# A helical minibinder against a GAF sensor hybrid histidine kinase

The starting design is a 90-residue helical minibinder that lays its second and third helices against a GAF sensor hybrid histidine kinase, represented here by what may be a single domain. All structures and outcomes below are computed predictions, with no experimental test behind them.

Target sequence: MLANRVLLVEDDADTRELTALLLDHAGYEVIVAADLASGIAISRQQPDISVLMADMYLGRGQTGTSLIRTLRDDGLRMPIVLTSANSEAFAEARELNVTFLPKPYGRQTLLSVVAKASAGEL

Starting binder sequence: NLDIKTFEEFKEFLKNASPKEKRIFKIIAKQLLEAPHKQIVENLEGFALFVLHAHGYKPGDEKFKEYKKDMDELVKTLTNKDLEELLKVV

This is the structural model for those sequences.
Amino acid sequence: MLANRVLLVEDDADTRELTALLLDHAGYEVIVAADLASGIAISRQQPDISVLMADMYLGRGQTGTSLIRTLRDDGLRMPIVLTSANSEAFAEARELNVTFLPKPYGRQTLLSVVAKASAGEL
Amino acid sequence: NLDIKTFEEFKEFLKNASPKEKRIFKIIAKQLLEAPHKQIVENLEGFALFVLHAHGYKPGDEKFKEYKKDMDELVKTLTNKDLEELLKVV
């Protein structure tokens, strides 16, 4: 089955809503998490996450890289897109072998990256 | 009023927009103040979609199609300086 389920981990409510809307409009089933703990819990509970999209900084010292490491320790291998306005996050994304999507990104760039990641092309 | 074809009409829309619409616009526009024109277009196309959703329109609606077309044309004309001006009214 072609699974188009995206887990979006983003602590800013307005950014989370906008990003989820853009993905939903394109036909993705979007599950949202506002923090590290929720992102981990949903990843463990939800089958067939096609792409996990996470912001590098999730507030209160929580990071997207900590999320990625935790999920990999659990044996979860979904494709991952790490986003950040901070270019230093590129080096961490490369180290973790995940796709980096720098902010700011528009609708077309977002959808292209998510589609390629879910198809295994990144 | 989603009959927006010009910069001044868009500015007036933003001036009277809901608090959420203003917050979303600020998120988008602040990131674009020194961005290439292509990025401005991509992101404001996303904002147009957000506005349509916030006003209850679906892709099959005639007003959706009209607004999207008009906004896509308008955003192609906007510059970084135009974004600075728009940020003053939100």

On binder helix 2, Lys20 and Arg23 form salt bridges with target Glu17 and Asp14, respectively. Binder Ile24, Ile27 and Ile28 cover target Asp14 and Leu18, while binder Gln31 and Leu32 reach Pro104 in a target loop. From helix 3, Glu42 hydrogen-bonds to the target's Gly106 backbone and to Thr109, and binder Leu49, Phe50 and His53 lie over target Leu21 and His25.

Every mutation is in the binder, and each variant is compared with its parent, the best design so far.

## Glu34Ile/Gln39Val

Glu34, on helix 2, has no stable target contact, and Gln39, on helix 3, only grazes target Pro104. Replacing both is predicted to stabilize the complex, and this variant becomes the parent.

Ile34 now rests on target Pro104 and Val39 on target Tyr105. Binder Ala35 also reaches the proline, and binder Glu42 gains hydrogen bonds to the backbone of target Arg107 and Gln108, although the other helix 2 isoleucines give up some packing. Nonpolar side chains probably suit the loop's proline and tyrosine better, but neither mutation can be credited alone.

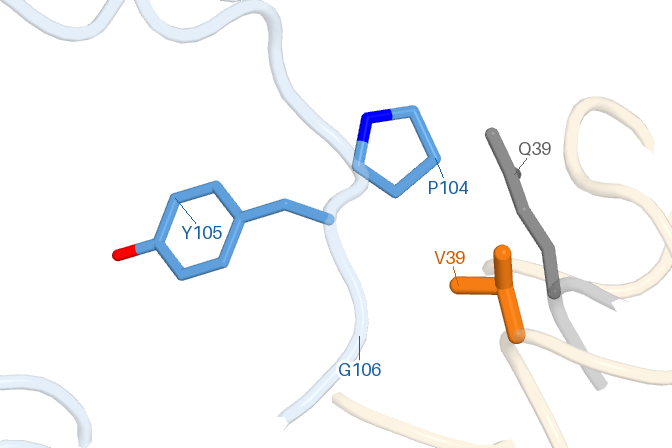
Gln39Val beside target Pro104, Tyr105 and Gly106, with the old side chain gray, the new one orange and the target residues blue. Throughout, dashed lines are the polar contacts of just the one model drawn; the text follows the consensus of the predictions, so the two can differ.

## Val39Thr/Thr79Lys

Val39 lies against target Tyr105, while Thr79, in a binder loop, has no lasting target contact. The prediction is essentially unchanged, so the parent stays. Thr39 merely brushes target Pro104, which binder Ile34 and Ala35 release, while binder Ile28 regains target Leu18. Threonine's valine-like shape may explain the tolerance.

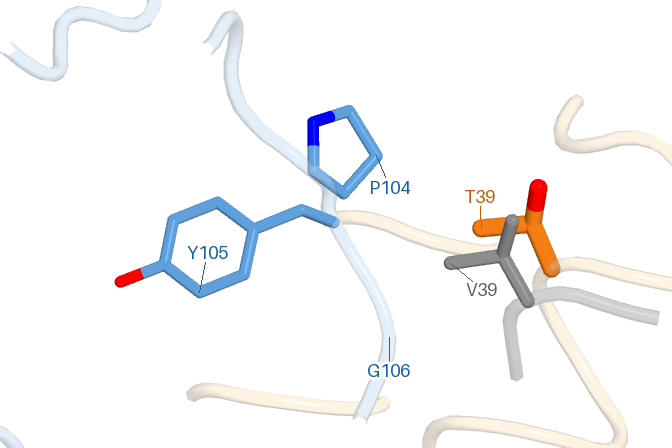
Val39Thr beside target Pro104, Tyr105 and Gly106.

## Gln31Leu/Asn43Tyr

In the parent, Gln31 touches target Pro104, and Asn43 on helix 3 hydrogen-bonds to the backbone of target Tyr105. The pair brings a large predicted loss, and the binder cannot be placed reliably. A tyrosine ring probably cannot reproduce asparagine's short reach to the backbone, though Leu31 may contribute.

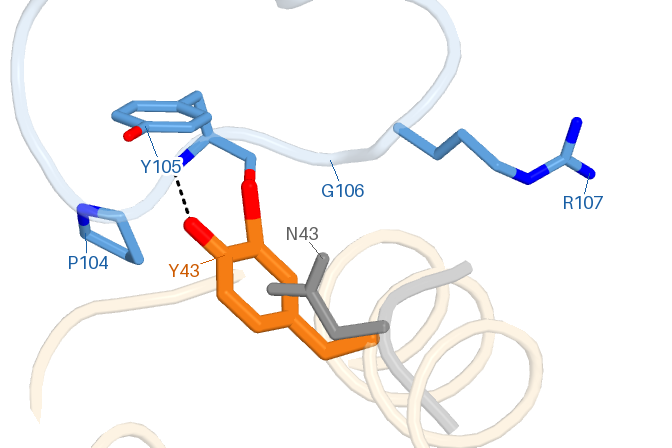
Asn43Tyr with the target stretch from Pro104 to Arg107.

## Lys20Asn/Ile27Tyr

Lys20 pairs with target Glu17, and Ile27 skims target Asp12, Asp14 and Thr15. This variant is far inferior by the score, with no trustworthy binding geometry. Asparagine removes a positive charge facing an acidic patch, and tyrosine adds bulk there; either could be responsible.

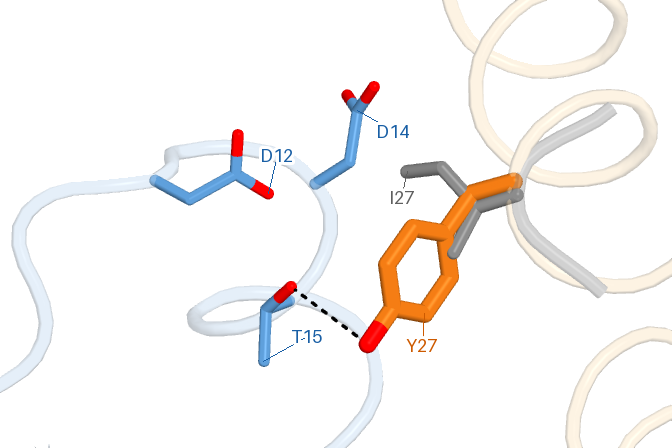
Ile27Tyr near target Asp12, Asp14 and Thr15.

## Ala29Val/Val39Ile

Both side chains grow: Ala29 on helix 2, which has no regular target partner, and Val39, which meets target Tyr105. The change is predicted to destabilize the complex. Ile39 keeps that contact and adds target Gly106, so the contacts do not explain the loss. Crowding, at the loop or within the binder, is a possibility.

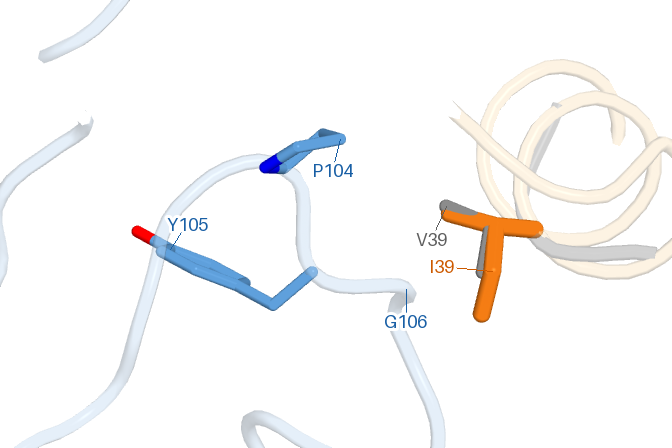
Val39Ile next to target Pro104, Tyr105 and Gly106.

## Val39Tyr/Phe50Lys

Along helix 3, Val39 contacts target Tyr105 and Phe50 covers target Glu17 and Leu21. The predicted loss is large, and no dependable pose emerges. Lysine would put a charge against the target's leucine, while tyrosine may be too big for the space valine occupies.

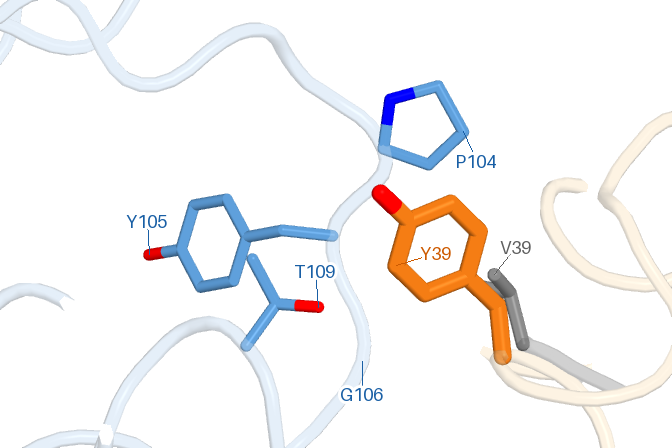
Val39Tyr with target Pro104, Tyr105, Gly106 and Thr109.

## Lys38Gln/Asn43Tyr

Lys38, on helix 3, makes only glancing contact with target Gln108, whereas Asn43 bonds to the target's Tyr105 backbone. Together the mutations are predicted to destabilize the complex severely, leaving its arrangement uncertain. Tyr43 has now fared badly with different partners, which suggests that the asparagine matters without isolating its effect.

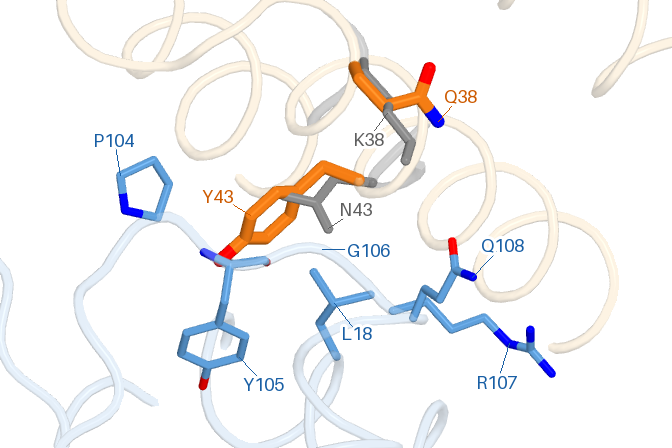
Asn43Tyr and Lys38Gln with target Leu18 and Pro104 through Gln108.

## Arg23Glu/Ile34Gln

Arg23 makes a salt bridge with target Asp14, and Ile34 leans on target Pro104. By the score the variant is much inferior, and its position on the target is unresolved. Reversing the charge probably turns attraction to the aspartate into repulsion, and glutamine offers the proline a less hydrophobic partner.

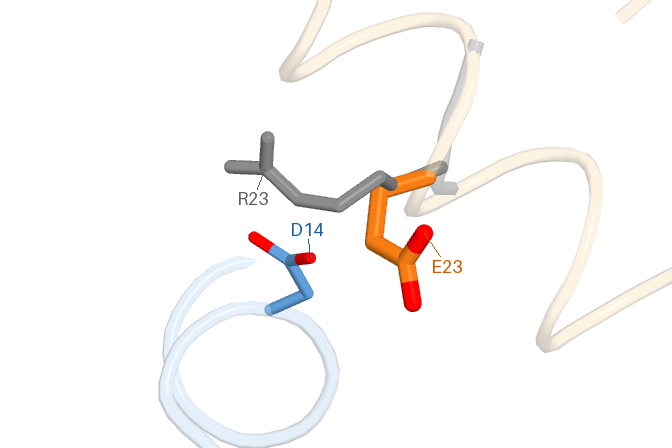
Arg23Glu beside target Asp14.

## Lys20Asn/Leu49Arg

Lys20 forms an ion pair with target Glu17, while Leu49 sits against target Leu21 and His25. A large predicted loss follows, with no credible docked arrangement. Plausible causes are the missing salt bridge and a long, charged side chain on a largely nonpolar surface.

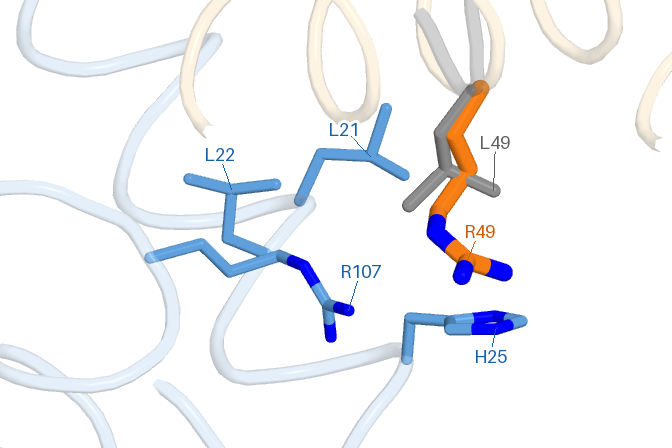
Leu49Arg with target Leu21, Leu22, His25 and Arg107.

## Lys20Arg/Leu49Lys

Here position 20 keeps its positive charge opposite target Glu17, and lysine replaces the leucine touching target Leu21 and His25. The variant is far inferior by the score and has no well-defined pose. Since arginine could preserve the salt bridge, suspicion falls more on Lys49, although arginine's different shape may also matter.

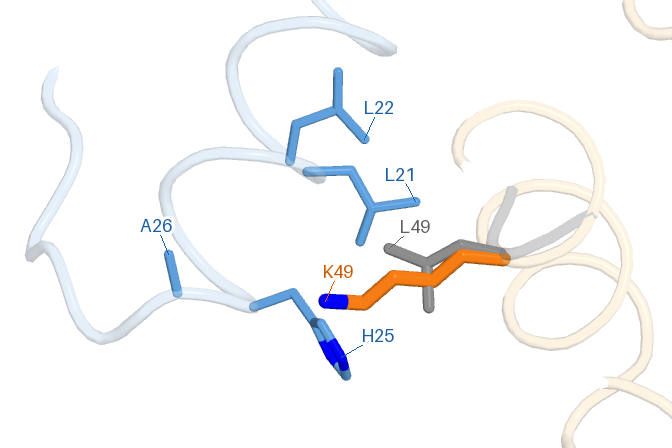
Leu49Lys near target Leu21, Leu22, His25 and Ala26.

## Arg23Glu/Glu42Ala

Arg23 pairs with target Asp14, and Glu42 hydrogen-bonds to the backbone of target Arg107 and Gln108. These mutations are predicted to destabilize the complex strongly, and no reliable interface remains. The two backbone partners begin a target helix, where exposed amide groups typically welcome a carboxylate. Alanine cannot accept those bonds, which may compound the charge reversal at position 23.

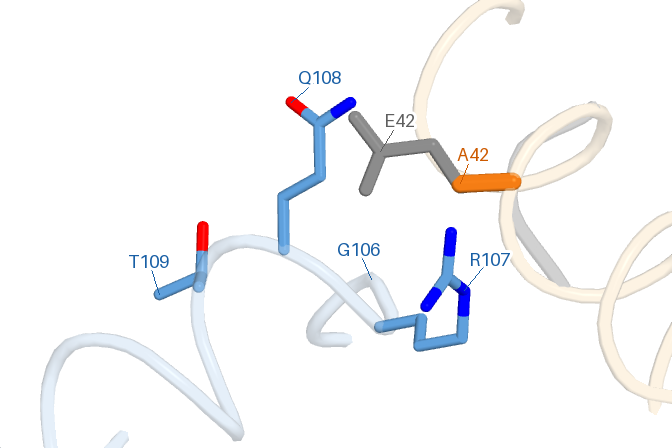
Glu42Ala beside target Gly106, Arg107, Gln108 and Thr109.

## Glu42Tyr/Leu49Lys

Besides its backbone bonds, Glu42 fits against target Gly106 and Gln108; Leu49 meets target Leu21 and His25. The result is a heavy predicted loss, with the binder's placement in doubt. Tyrosine is probably a poor substitute for a compact carboxylate, but Lys49 is already suspect, so the effects cannot be separated.

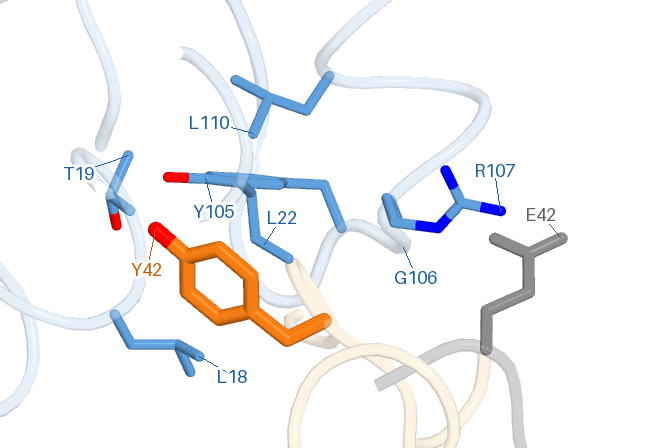
Glu42Tyr among target residues including Leu18, Leu22, Tyr105 and Arg107.

## Arg23Tyr/Ile34Met

An aromatic ring replaces the arginine paired with target Asp14, and methionine replaces the isoleucine on target Pro104. This combination is much inferior by the score and yields no convincing complex. Methionine stays nonpolar, so simply losing the positive charge at position 23 may be costly, though both shapes change too.

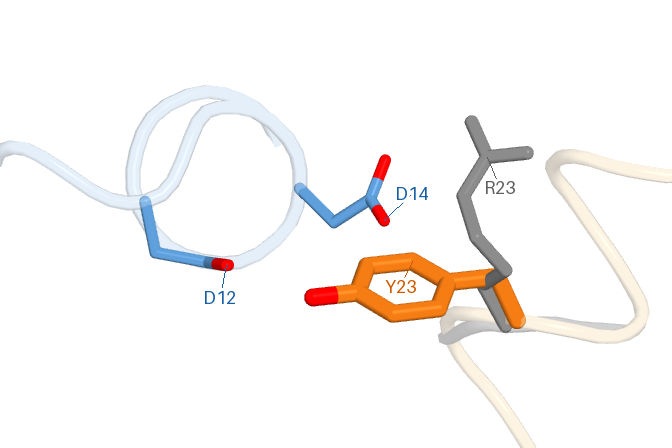
Arg23Tyr near target Asp12 and Asp14.

## Lys20His/His53Ile

Lys20 bridges to target Glu17, and His53, late in helix 3, rests on target Leu21. The complex is predicted to be greatly destabilized, and its geometry is too uncertain to read. Histidine, shorter than lysine and mostly neutral, would likely weaken the ion pair, while isoleucine removes any side-chain hydrogen bonding at position 53.

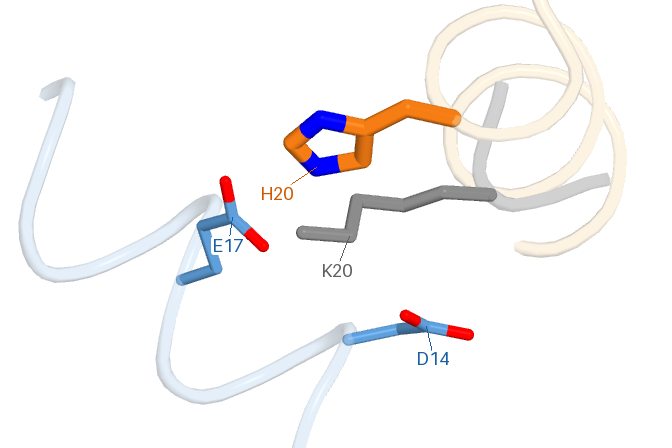
Lys20His beside target Asp14 and Glu17.

## His53Glu/Glu73Lys

His53 contacts target Leu21, while Glu73 on helix 4 has no persistent target contact. The variant delivers a large predicted gain and becomes the parent, carrying Ile34 and Val39 with it.

Glu53 lies against target His25 and hydrogen-bonds to it, and the binder shifts. Its Arg23 leaves target Asp14 for a salt bridge with target Glu17, which binder Lys20 gives up, and binder Ile24 also meets that glutamate. A carboxylate is a natural partner for an imidazole NH, so the new bond and altered seating are a likely explanation. Lys73 could also help through overall charge or helix stability.

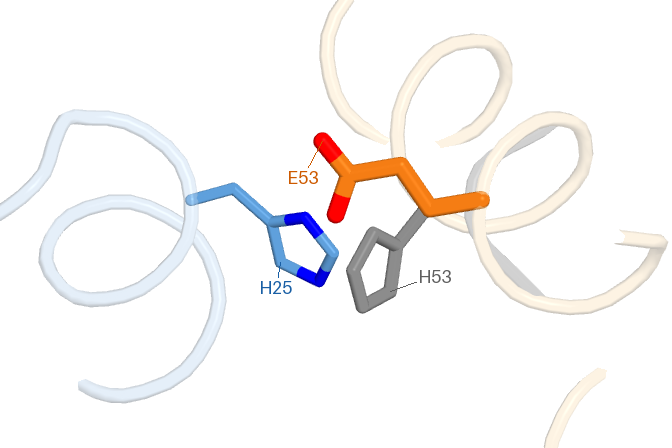
His53Glu beside target His25.

## Phe7Ile/Val39Gln

Phe7, on helix 1, makes no sustained target contact; Val39 now touches target Pro104 and Tyr105. The predicted loss is large. Gln39 hydrogen-bonds to the target's Pro104 backbone and contacts its Tyr105 and Gly106, but binder Glu42 and Asn43 lose their packing against that glycine. The longer side chain may displace its neighbours, or removing Phe7 may loosen the binder's fold.

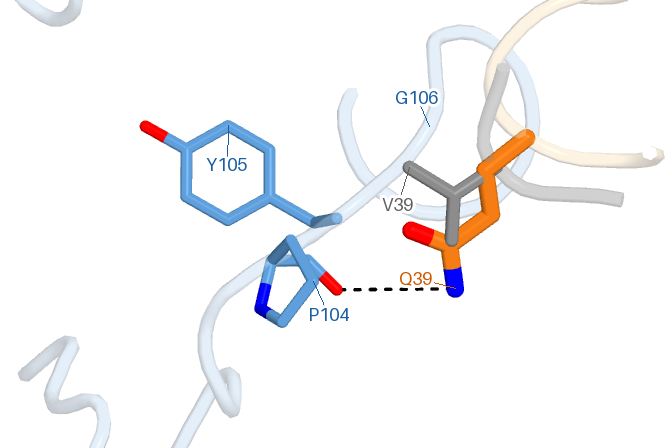
Val39Gln with target Pro104, Tyr105 and Gly106.

## Ile27Tyr/Leu49Gln

In this parent, Ile27 lies against target Asp14 and Leu18, while Leu49 only just reaches target Arg107. The mutations are predicted to destabilize the complex sharply, with no settled binding mode. Tyrosine may crowd the target helix, and Leu49 may have a structural role that its slight target contact does not reveal.

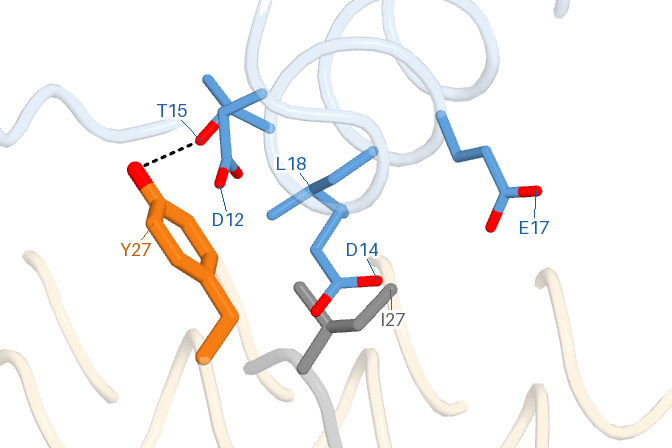
Ile27Tyr near target Asp12, Asp14, Thr15, Glu17 and Leu18.

## Met71Phe/Leu74Phe

Neither Met71 nor Leu74, both on helix 4, consistently touches the target. The variant is about level by the score, and the parent is kept. The phenylalanines also stay out of the interface, and the binder apparently accommodates them.

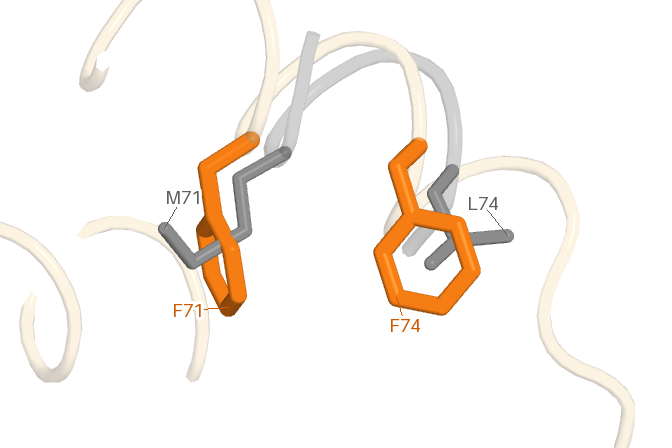
Met71Phe and Leu74Phe, with no target residue close enough to be drawn.

## The final design and what the target favors

The best design is Glu34Ile/Gln39Val/His53Glu/Glu73Lys. It is far superior to the start by the score, and its interface is predicted with confidence.

Final binder sequence: NLDIKTFEEFKEFLKNASPKEKRIFKIIAKQLLIAPHKVIVENLEGFALFVLEAHGYKPGDEKFKEYKKDMDKLVKTLTNKDLEELLKVV

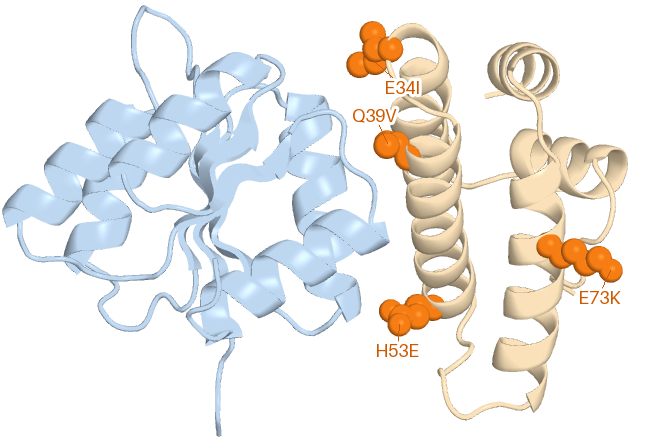
The final complex, with the target pale blue, the binder pale orange and the side chains that differ from the start as orange spheres.

Along the target helix running from Asp14 to His25, the predictions favor hydrophobic packing supported by matched polar groups. Binder Ile24, Ile27, Ile28 and Phe50 cover target Leu18 and Leu21. The binder's positive Arg23 pairs with target Glu17, and its Glu53 carboxylate hydrogen-bonds to target His25.

At the target loop, they favor compact side chains and bonds to the backbone. Binder Ala35 and Val39 cover target Pro104, with the valine also on target Tyr105; threonine appears tolerable in its place. Binder Asn43 bonds to the backbone of target Tyr105 and Arg107, and binder Glu42 to that of target Arg107 through Thr109. The binder's Ile34 and Lys73 arrive with predicted gains but make no steady contact in the final complex.

The predictions argue against removing the positive charge at binder position 23, replacing the polar groups at 42 and 43, enlarging 27 or 39, and putting polar or charged residues at 49 or 50. Variants at position 20 also fare badly, though all precede the shift that ends its salt bridge. Because every variant carries paired mutations, these preferences for single positions remain inferences.